# Shaping a minibinder for a hemerythrin-like protein

The target was a hemerythrin-like domain-containing protein from Pseudomonadota. Its binding site ran along one face of a helix and took in the neighbouring N-terminal segment and a nearby loop.

Target sequence: MGTTPVWRLDWDESLSMCIPEIDSEHRRFIRLVNDLNEAIVDRLGRAEIQKRMQRILDDAVEHFAHEEALFRKWHYPNAEEHAMKHAAVTQALHDIMSQFNHDGSEYEWVSAGLKVKQALVDHLLNEDMKYRDYCCIKRELTEARCEQCPSRKASDQPDQVAG

The binder was an 88-residue helical miniprotein that faced this site with its first two helices.

Starting binder sequence: NIKLEYQRQNAEGLLVIAMEFIRKEKKADPEEAKEAKRAANGILDLIRTVLNWMKEIDPENKQIPELLALLDEGDLDRMLEIVEEMGQ

The two are predicted to dock like this:
Amino acid sequence: MGTTPVWRLDWDESLSMCIPEIDSEHRRFIRLVNDLNEAIVDRLGRAEIQKRMQRILDDAVEHFAHEEALFRKWHYPNAEEHAMKHAAVTQALHDIMSQFNHDGSEYEWVSAGLKVKQALVDHLLNEDMKYRDYCCIKRELTEARCEQCPSRKASDQPDQVAG
Amino acid sequence: NIKLEYQRQNAEGLLVIAMEFIRKEKKADPEEAKEAKRAANGILDLIRTVLNWMKEIDPENKQIPELLALLDEGDLDRMLEIVEEMGQ
């Protein structure tokens, strides 16, 4: 009769990077994190938990590469610092996945799931938000020429200084 | 605060899981009871970690020290009530 607890992170407009493809990727991360939470709460088992964690890691690697490509195209001033943080998160996720596969108390796969969630959500909330201001400005300058262009690419270096 | 709400939901989920392990300990065979107890204790340590993160995010929140005290007392039902109220 008890209901399953709500263990969800929901998308909120304050999370938007003003880049639709990145927002879509961030929404997918949130959904994957919520799916991992549900698998833990519903006790779907070690193999399913591991599968969902692996999906999250694979998507993170692709997402980080996509952000770094945008940083190069737009000449984001802090691209190097951000890429170093991407590398640190990726290494942390690999380490967590390595630990998950050994002695399998339920606590250990819950702990691994929490750490994966923490690493990704903290990166989204703390580090990705730093480039939002630059990317909103850069995208606004580019998009002003072509409203709703489906094949739009970002090609300009950032004009620094808003100022 | 999205960061605080995220950690509040982590605490809520971990509390429910810990309470399930405690119930499983009471009903399980002796070998399973040992694992359930170890799992419950590990989850309690994770809850403490999450509460400390919440304290860093909102140092003025007086409910978080109350939750830490309740964790020390083992009153998980009371903690869950407080954590759910924080989400309102």
């Amino acid at each position: 009769m008890g209901t399953t607890p709500v263990w969800r992170l929901d998308w909120d407009e304050s999370l938007s990077m003003c880049i639709p493809e990145i927002d879509s990727e961030h929404r997918r991360f949130i959904r994957l994190v919520n799916d991992l939470n549900e698998a833990i709460v519903d006790r779907l088992g070690r193999a399913e938990i591991q599968k969902r964690m692996q999906r999250i890691l694979d998507d993170a690697v692709e997402h980080f590469a996509h952000e770094e490509a945008l940083f190069r195209k737009w000449h984001y001033p802090n691209a190097e610092e951000h890429a170093m943080k991407h590398a640190a998160v990726t290494q942390a996720l690999h380490d967590i996945m390595s630990q998950f596969n050994h002695d399998g108390s339920e606590y250990e796969w819950v702990s691994a799931g929490l750490k994966v969630k923490q690493a990704l959500v903290d990166h989204l909330l703390n580090e990705d938000m730093k480039y939002r201001d630059y990317c909103c400005i850069k995208r606004e300058l580019t998009e002003a020429r072509c409203e709703q262009c489906p094949s739009r690419k970002a090609s300009d270096q950032p004009d620094q200084v808003a100022g | 605060n999205i960061k605080l709400e995220y950690q509040r939901q982590n605490a809520e989920g971990l509390l429910v899981i810990a309470m399930e392990f405690i119930r499983k300990e009471k009903k399980a065979d002796p070998e399973e009871a040992k694992e359930a107890k170890r799992a419950a204790n590990g989850i309690l340590d994770l809850i403490r970690t999450v509460l400390n993160w919440m304290k860093e995010i909102d140092p003025e929140n007086k409910q978080i020290p109350e939750l830490l005290a309740l964790l020390d007392e083992g009153d998980l039902d009371r903690m869950l009530e407080i954590v759910e109220e924080m989400g309102q």

Structures and outcomes alike were computed rather than measured, so every statement about binding is a prediction from a modelled interface. Each mutant was made from the best design so far and compared with it, and only mutants that improved on it were carried forward.

## Around the target's Arg43 and Tyr107

Changing glutamate 20 to aspartate, in the binder's first helix, left the modelled interface about the same. Both acids formed a salt bridge with the target's Arg43, which suggested that this pairing tolerated a shorter side chain. The binder kept Glu20.

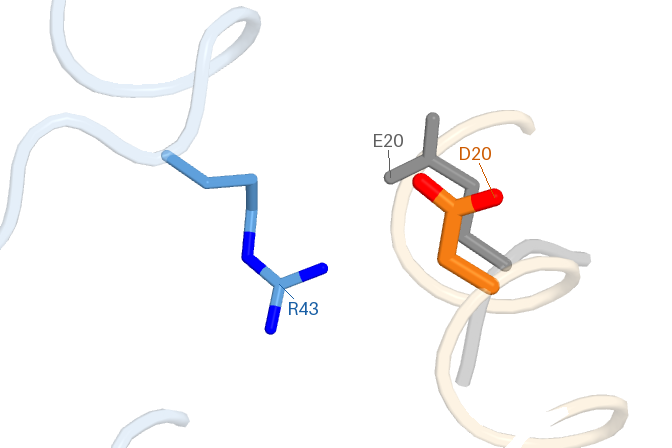
Glutamate 20 to aspartate, with the old side chain in gray, the new one in orange and the target's Arg43 in blue. Throughout, dashed lines are the polar contacts of just the one model drawn; some don't hold up in repeat predictions, and the text doesn't count them.

With alanine 36 to isoleucine, in the second helix, the modelled interface improved greatly. Alanine had made no steady contact with the target, whereas isoleucine rested against its Tyr107. The branched hydrocarbon probably covered a surface that a methyl group could not reach. Elsewhere, the backbone of the binder's Leu46 gained a hydrogen bond to the target's Gln118. This mutant became the best design so far.

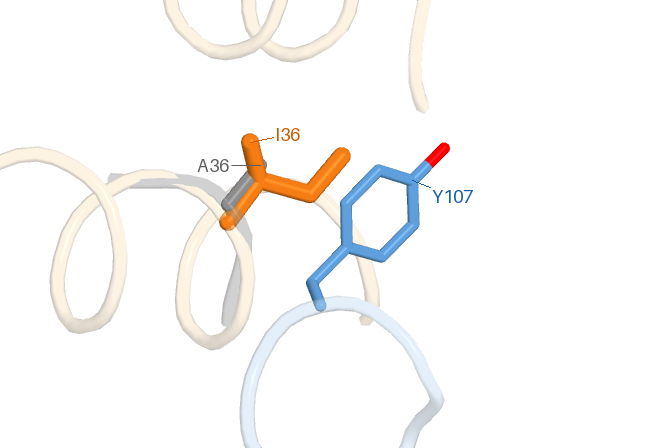
Alanine 36 to isoleucine beside the target's Tyr107, with the old binder laid onto the new pose.

Changing isoleucine 36 to phenylalanine made the modelled interface deteriorate sharply. The ring found no lasting contact, the binder shifted, and its Lys24 also came away from the target's Tyr107. Phenylalanine was presumably too bulky or rigid for the space that isoleucine filled.

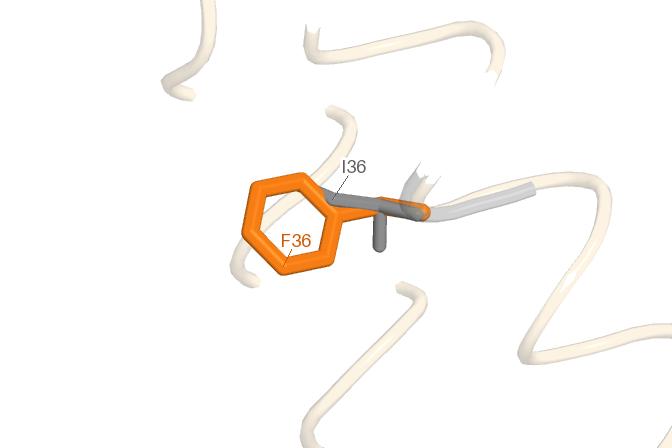
Isoleucine 36 to phenylalanine, with the old binder laid onto the new pose.

The next mutant combined lysine 24 to glycine with arginine 38 to lysine, and the modelled interface deteriorated greatly. In the first helix, Lys24 had leaned on the target's Tyr107, although close to the like charge of its Arg43. In the second, Arg38 had formed a salt bridge with the target's Glu108. Neither replacement held a steady contact, and the binder's Glu20 lost its bridge too. Glycine may also have loosened the helix, but the two changes could not be judged separately.

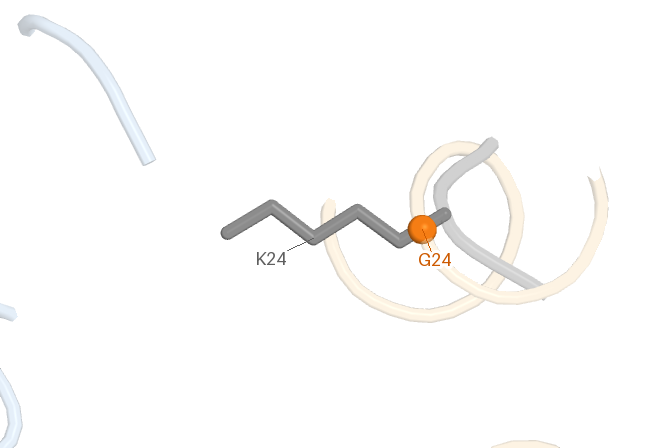
Lysine 24 to glycine, with the old binder laid onto the new pose.

Isoleucine 17 to glutamate, together with glutamate 20 to arginine, brought a large deterioration in the modelled interface. On the first helix, Ile17 had touched the target's Trp7 and Leu114. Glutamate kept the tryptophan contact and paired with the target's Arg43, but lost the leucine, while the binder's new Arg20 faced Arg43 with a like charge. Both that repulsion and a charge beside a hydrophobic patch were plausible costs.

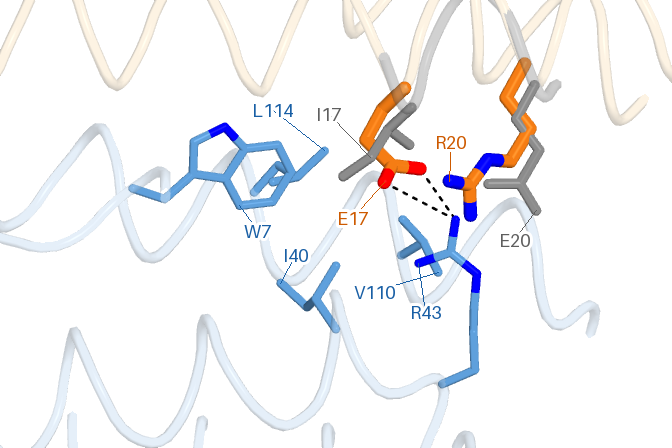
Isoleucine 17 to glutamate and glutamate 20 to arginine, among the target's Trp7, Ile40, Arg43, Val110 and Leu114.

## The target helix from Lys117 to Asn126

Changing glutamine 7 to tyrosine, in the first helix, improved the modelled interface. Glutamine had only grazed the target's Asp122 and Leu125. Tyrosine lay against that leucine and hydrogen-bonded to the target's Asp122 and Asn126, so a nonpolar ring tipped with a hydroxyl seemed well matched to this mixed surface. Tyr7 joined Ile36 in the best design so far.

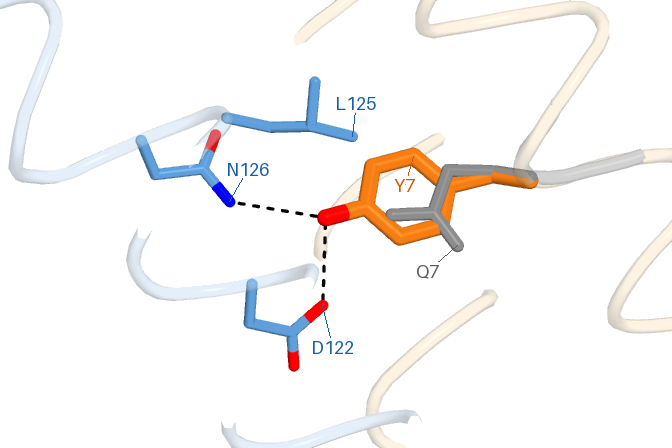
Glutamine 7 to tyrosine, with the target's Asp122, Leu125 and Asn126.

One turn along, asparagine 10 to glutamate left the modelled interface essentially unchanged. Like asparagine, glutamate sat against the target's Trp7, and it added a hydrogen bond there and a salt bridge to the target's Lys117. The cost of taking a charge out of water may have offset these gains. The binder retained Asn10.

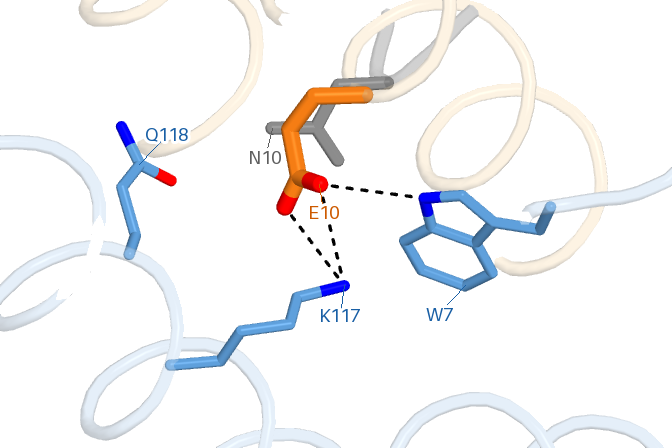
Asparagine 10 to glutamate, with the target's Trp7, Lys117 and Gln118.

With asparagine 10 to methionine, the modelled interface deteriorated severely. Methionine still touched the target's Trp7 and also reached its Gln118 and Val121, while the binder's Glu20 lost its salt bridge. The local contacts did not explain so large a decline, although a position near the target's Lys117 may have preferred a polar residue.

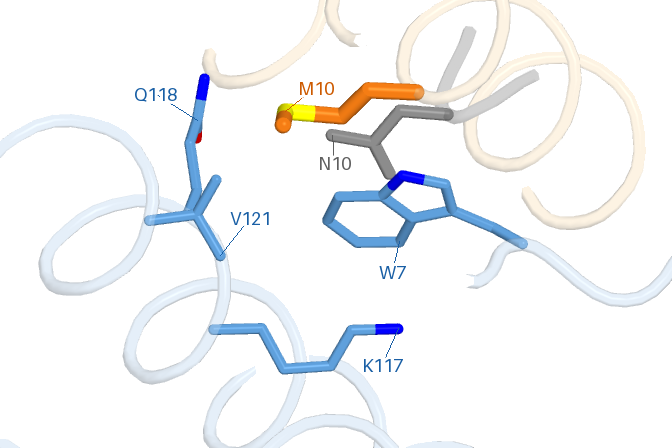
Asparagine 10 to methionine, with the target's Trp7, Lys117, Gln118 and Val121.

On the second helix, tryptophan 53 to arginine made little difference to the modelled interface. Tryptophan had covered the target's Asp122 and Asn126 and hydrogen-bonded to the aspartate. Arginine formed a salt bridge with that same aspartate, apparently an even exchange, and Trp53 stayed in the binder.

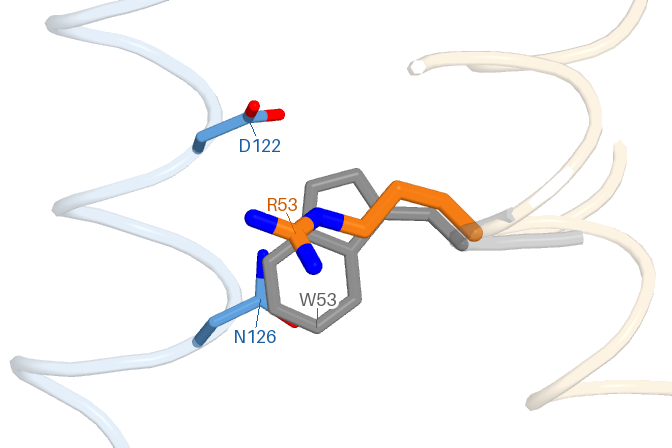
Tryptophan 53 to arginine, with the target's Asp122 and Asn126.

## The target's N-terminal segment and the adjoining helix face

When isoleucine 2 to phenylalanine was combined with asparagine 10 to glutamate, the modelled interface improved. At the start of the first helix, Ile2 had touched only the target's Asp12, whereas phenylalanine also reached its Leu9 and Leu15. The binder's Glu10 again paired with the target's Lys117. Since glutamate alone had been neutral, the ring's wider hydrophobic contact was the likelier source of the gain, though the changes may have cooperated. Both were carried forward.

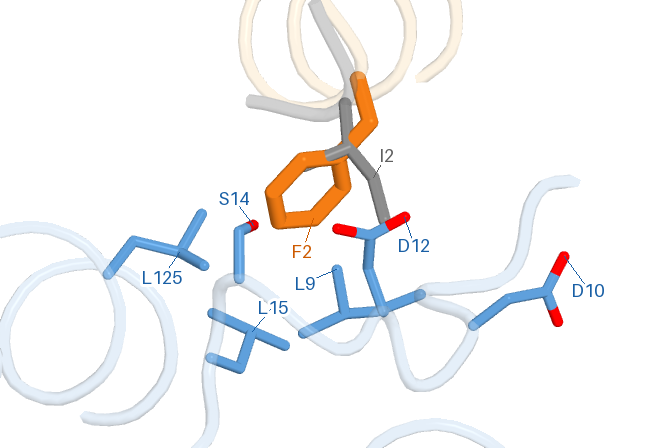
Isoleucine 2 to phenylalanine, with target residues including Leu9, Asp12 and Leu15.

Changing isoleucine 43 to glutamine and aspartate 77 to methionine caused the modelled interface to deteriorate. On the second helix, glutamine kept isoleucine's contact with the target's Leu114, but a polar amide was probably a poorer partner for leucine. On the fourth, Asp77 had only brushed the target's Met1, and its replacement made no steady contact. The binder's Tyr6 also lost touch with the target's Trp7 and Arg8. Neither change was tested alone.

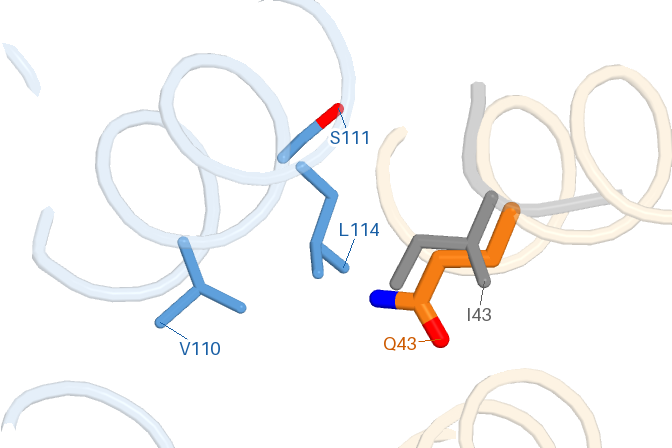
Isoleucine 43 to glutamine, with the target's Val110, Ser111 and Leu114.

Phenylalanine 21 to leucine came with glutamate 32 to aspartate, and the modelled interface deteriorated. From the first helix, Phe21 had spanned the target's Tyr107 and Val110, but leucine reached only the tyrosine. On the second, the shorter acid lost a faint contact with that same tyrosine. Reduced reach at either position could have been responsible.

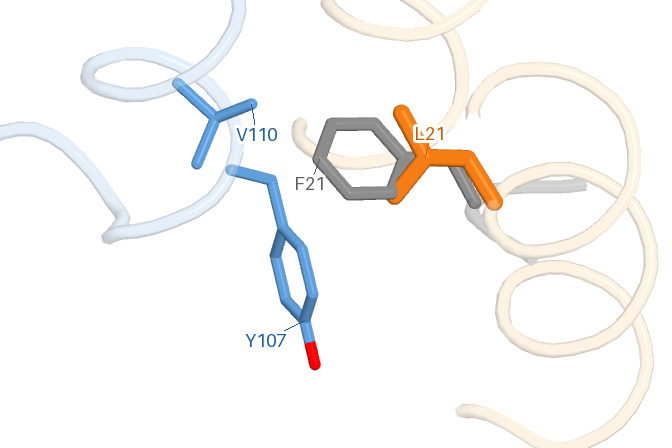
Phenylalanine 21 to leucine, with the target's Tyr107 and Val110.

After tyrosine 6 to aspartate, in the first helix, the modelled interface deteriorated greatly. Tyrosine had nestled among the target's Trp7, Arg8, Leu9, Val121 and Leu125 and hydrogen-bonded to its Lys117, linking the N-terminal segment with the helix. Aspartate gave all this up and set a negative charge near the target's Asp10. The binder's Phe2 and Lys3 lost contacts too, suggesting that the ring had anchored this end of the helix.

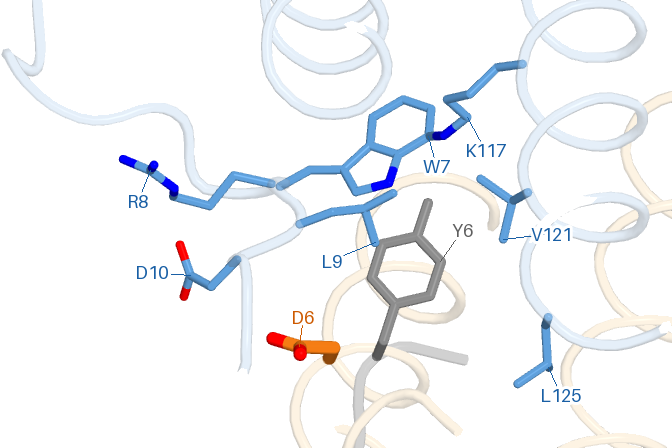
Tyrosine 6 to aspartate, with the target's Trp7, Arg8, Leu9, Asp10, Lys117, Val121 and Leu125.

## The two ends of the site and the helix between them

Phenylalanine 2 to leucine, paired with glutamate 35 to isoleucine, left the modelled interface much as it was. Leucine kept contact with the target's Asp12 and Leu15 but not its Leu9. On the second helix, isoleucine settled against the target's Glu108, where glutamate had presented a like charge. Either both changes were tolerated or a loss balanced a gain. The binder kept Phe2 and Glu35.

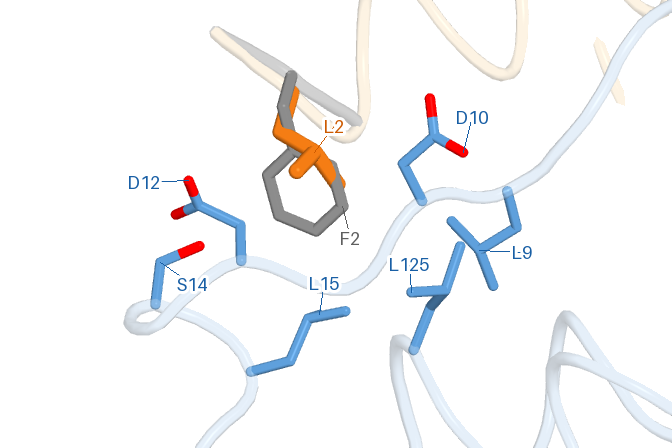
Phenylalanine 2 to leucine, with target residues including Leu9, Asp12 and Leu15.

With isoleucine 36 to tyrosine, the modelled interface deteriorated. The new ring still met the target's Tyr107, but the binder's Lys24 no longer did, and its Met19 parted from the target's Met1. As with phenylalanine, an aromatic residue here seemed to disturb its neighbours' fit.

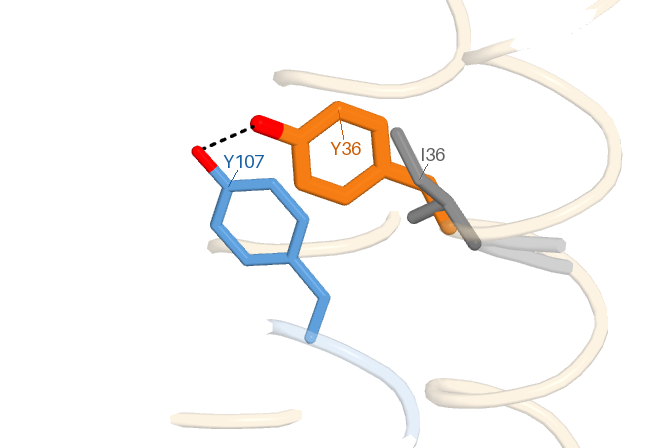
Isoleucine 36 to tyrosine, with the target's Tyr107.

Two second-helix changes, glutamate 35 to asparagine and alanine 39 to glutamine, made the modelled interface deteriorate sharply. Asparagine removed the like charge near the target's Glu108 but formed no lasting contact. Alanine had sat against the target's Tyr107, with its backbone hydrogen-bonded to the target's Ser111. Glutamine kept the tyrosine contact but traded that bond for one to the backbone of the target's Glu106. Crowding at position 39 was a plausible cause, though this change was not isolated.

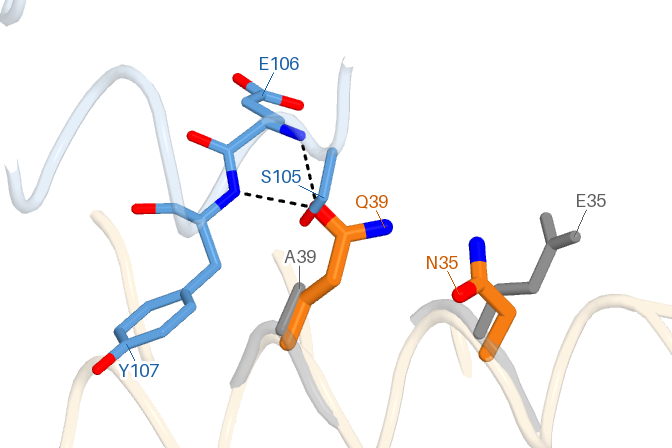
Alanine 39 to glutamine and glutamate 35 to asparagine near the target's Ser105, Glu106 and Tyr107, with the old binder laid onto the new pose.

In the first helix, lysine 3 to tyrosine had no clear effect on the modelled interface. Lysine had lain along the target's Leu125 and hydrogen-bonded to its backbone. Tyrosine lost the bond but touched both that leucine and the target's Leu15, while the binder's Tyr6 shed some contacts. Gains and losses appeared to cancel, and Lys3 remained in the binder.

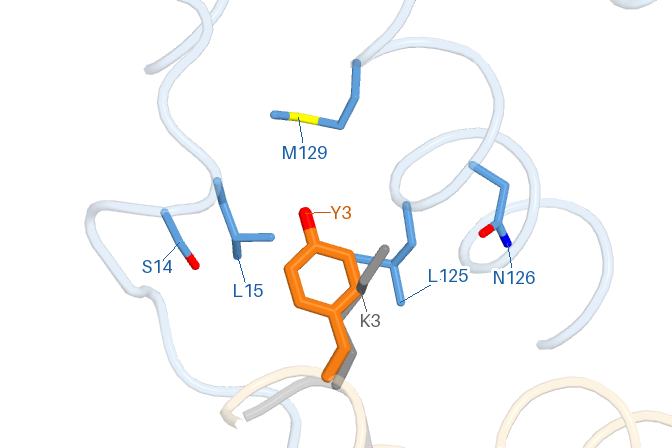
Lysine 3 to tyrosine, with target residues including Leu15, Leu125 and Asn126.

Combining alanine 39 to leucine with leucine 46 to serine, both in the second helix, produced a large deterioration in the modelled interface. The new Leu39 touched the target's Tyr107 and Glu108 but lost the backbone bond to its Ser111. The old Leu46 had covered the target's Leu114, Lys115 and Gln118, whereas serine offered only hydrogen bonding to the glutamine. Added bulk at one position and lost hydrophobic surface at the other may both have contributed.

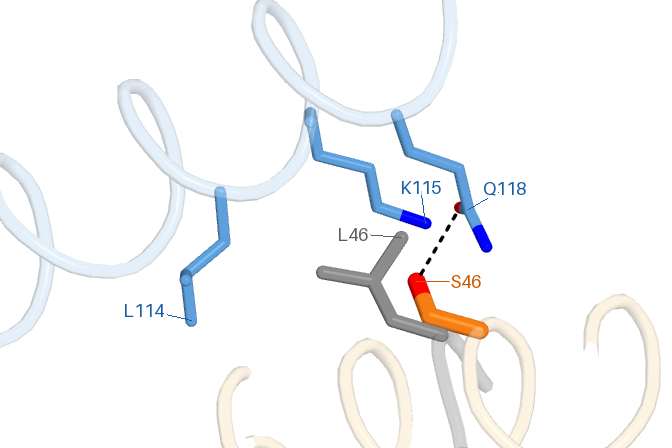
Leucine 46 to serine, with the target's Leu114, Lys115 and Gln118.

## The interface as a whole

The best design overall carried isoleucine 2 to phenylalanine, glutamine 7 to tyrosine, asparagine 10 to glutamate and alanine 36 to isoleucine. Its modelled interface was greatly improved over the starting design's and was predicted with confidence.

Final binder sequence: NFKLEYYRQEAEGLLVIAMEFIRKEKKADPEEAKEIKRAANGILDLIRTVLNWMKEIDPENKQIPELLALLDEGDLDRMLEIVEEMGQ

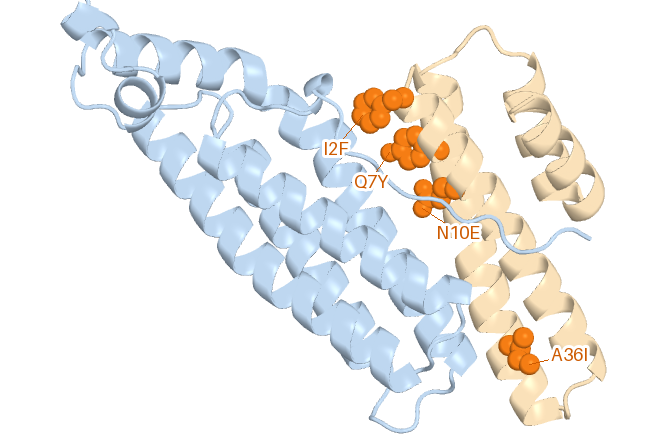
The final complex, with the target in pale blue, the binder in pale orange and the side chains that differ from the start as orange spheres.

The predictions favored a binder that held both ends of the site. At one end, the binder's Tyr6 lay between the target's N-terminal segment and helix, and its Tyr7 met the target's Asp122, Leu125 and Asn126. Binder position 2 suited a hydrophobic residue that reached the target's Leu15, either phenylalanine or possibly leucine, and position 10 suited polar asparagine or glutamate. At the other end, the target's Tyr107 was best served by isoleucine at binder position 36.

Less certainly, because the evidence came from paired changes, the predictions favored keeping the binder's small Ala39, its hydrophobic Ile17, Phe21, Ile43 and Leu46, its Lys24 and Arg38, and an acid at position 20 opposite the target's Arg43. Binder positions 3 and 53 each accepted a quite different large side chain.

The changes to avoid in the binder, by these predictions, were aspartate at position 6, methionine at 10, and either alanine or an aromatic ring at 36. Extra bulk at 39, a positive charge at 20 and polar replacements facing the target's Leu114 were probably unfavorable as well.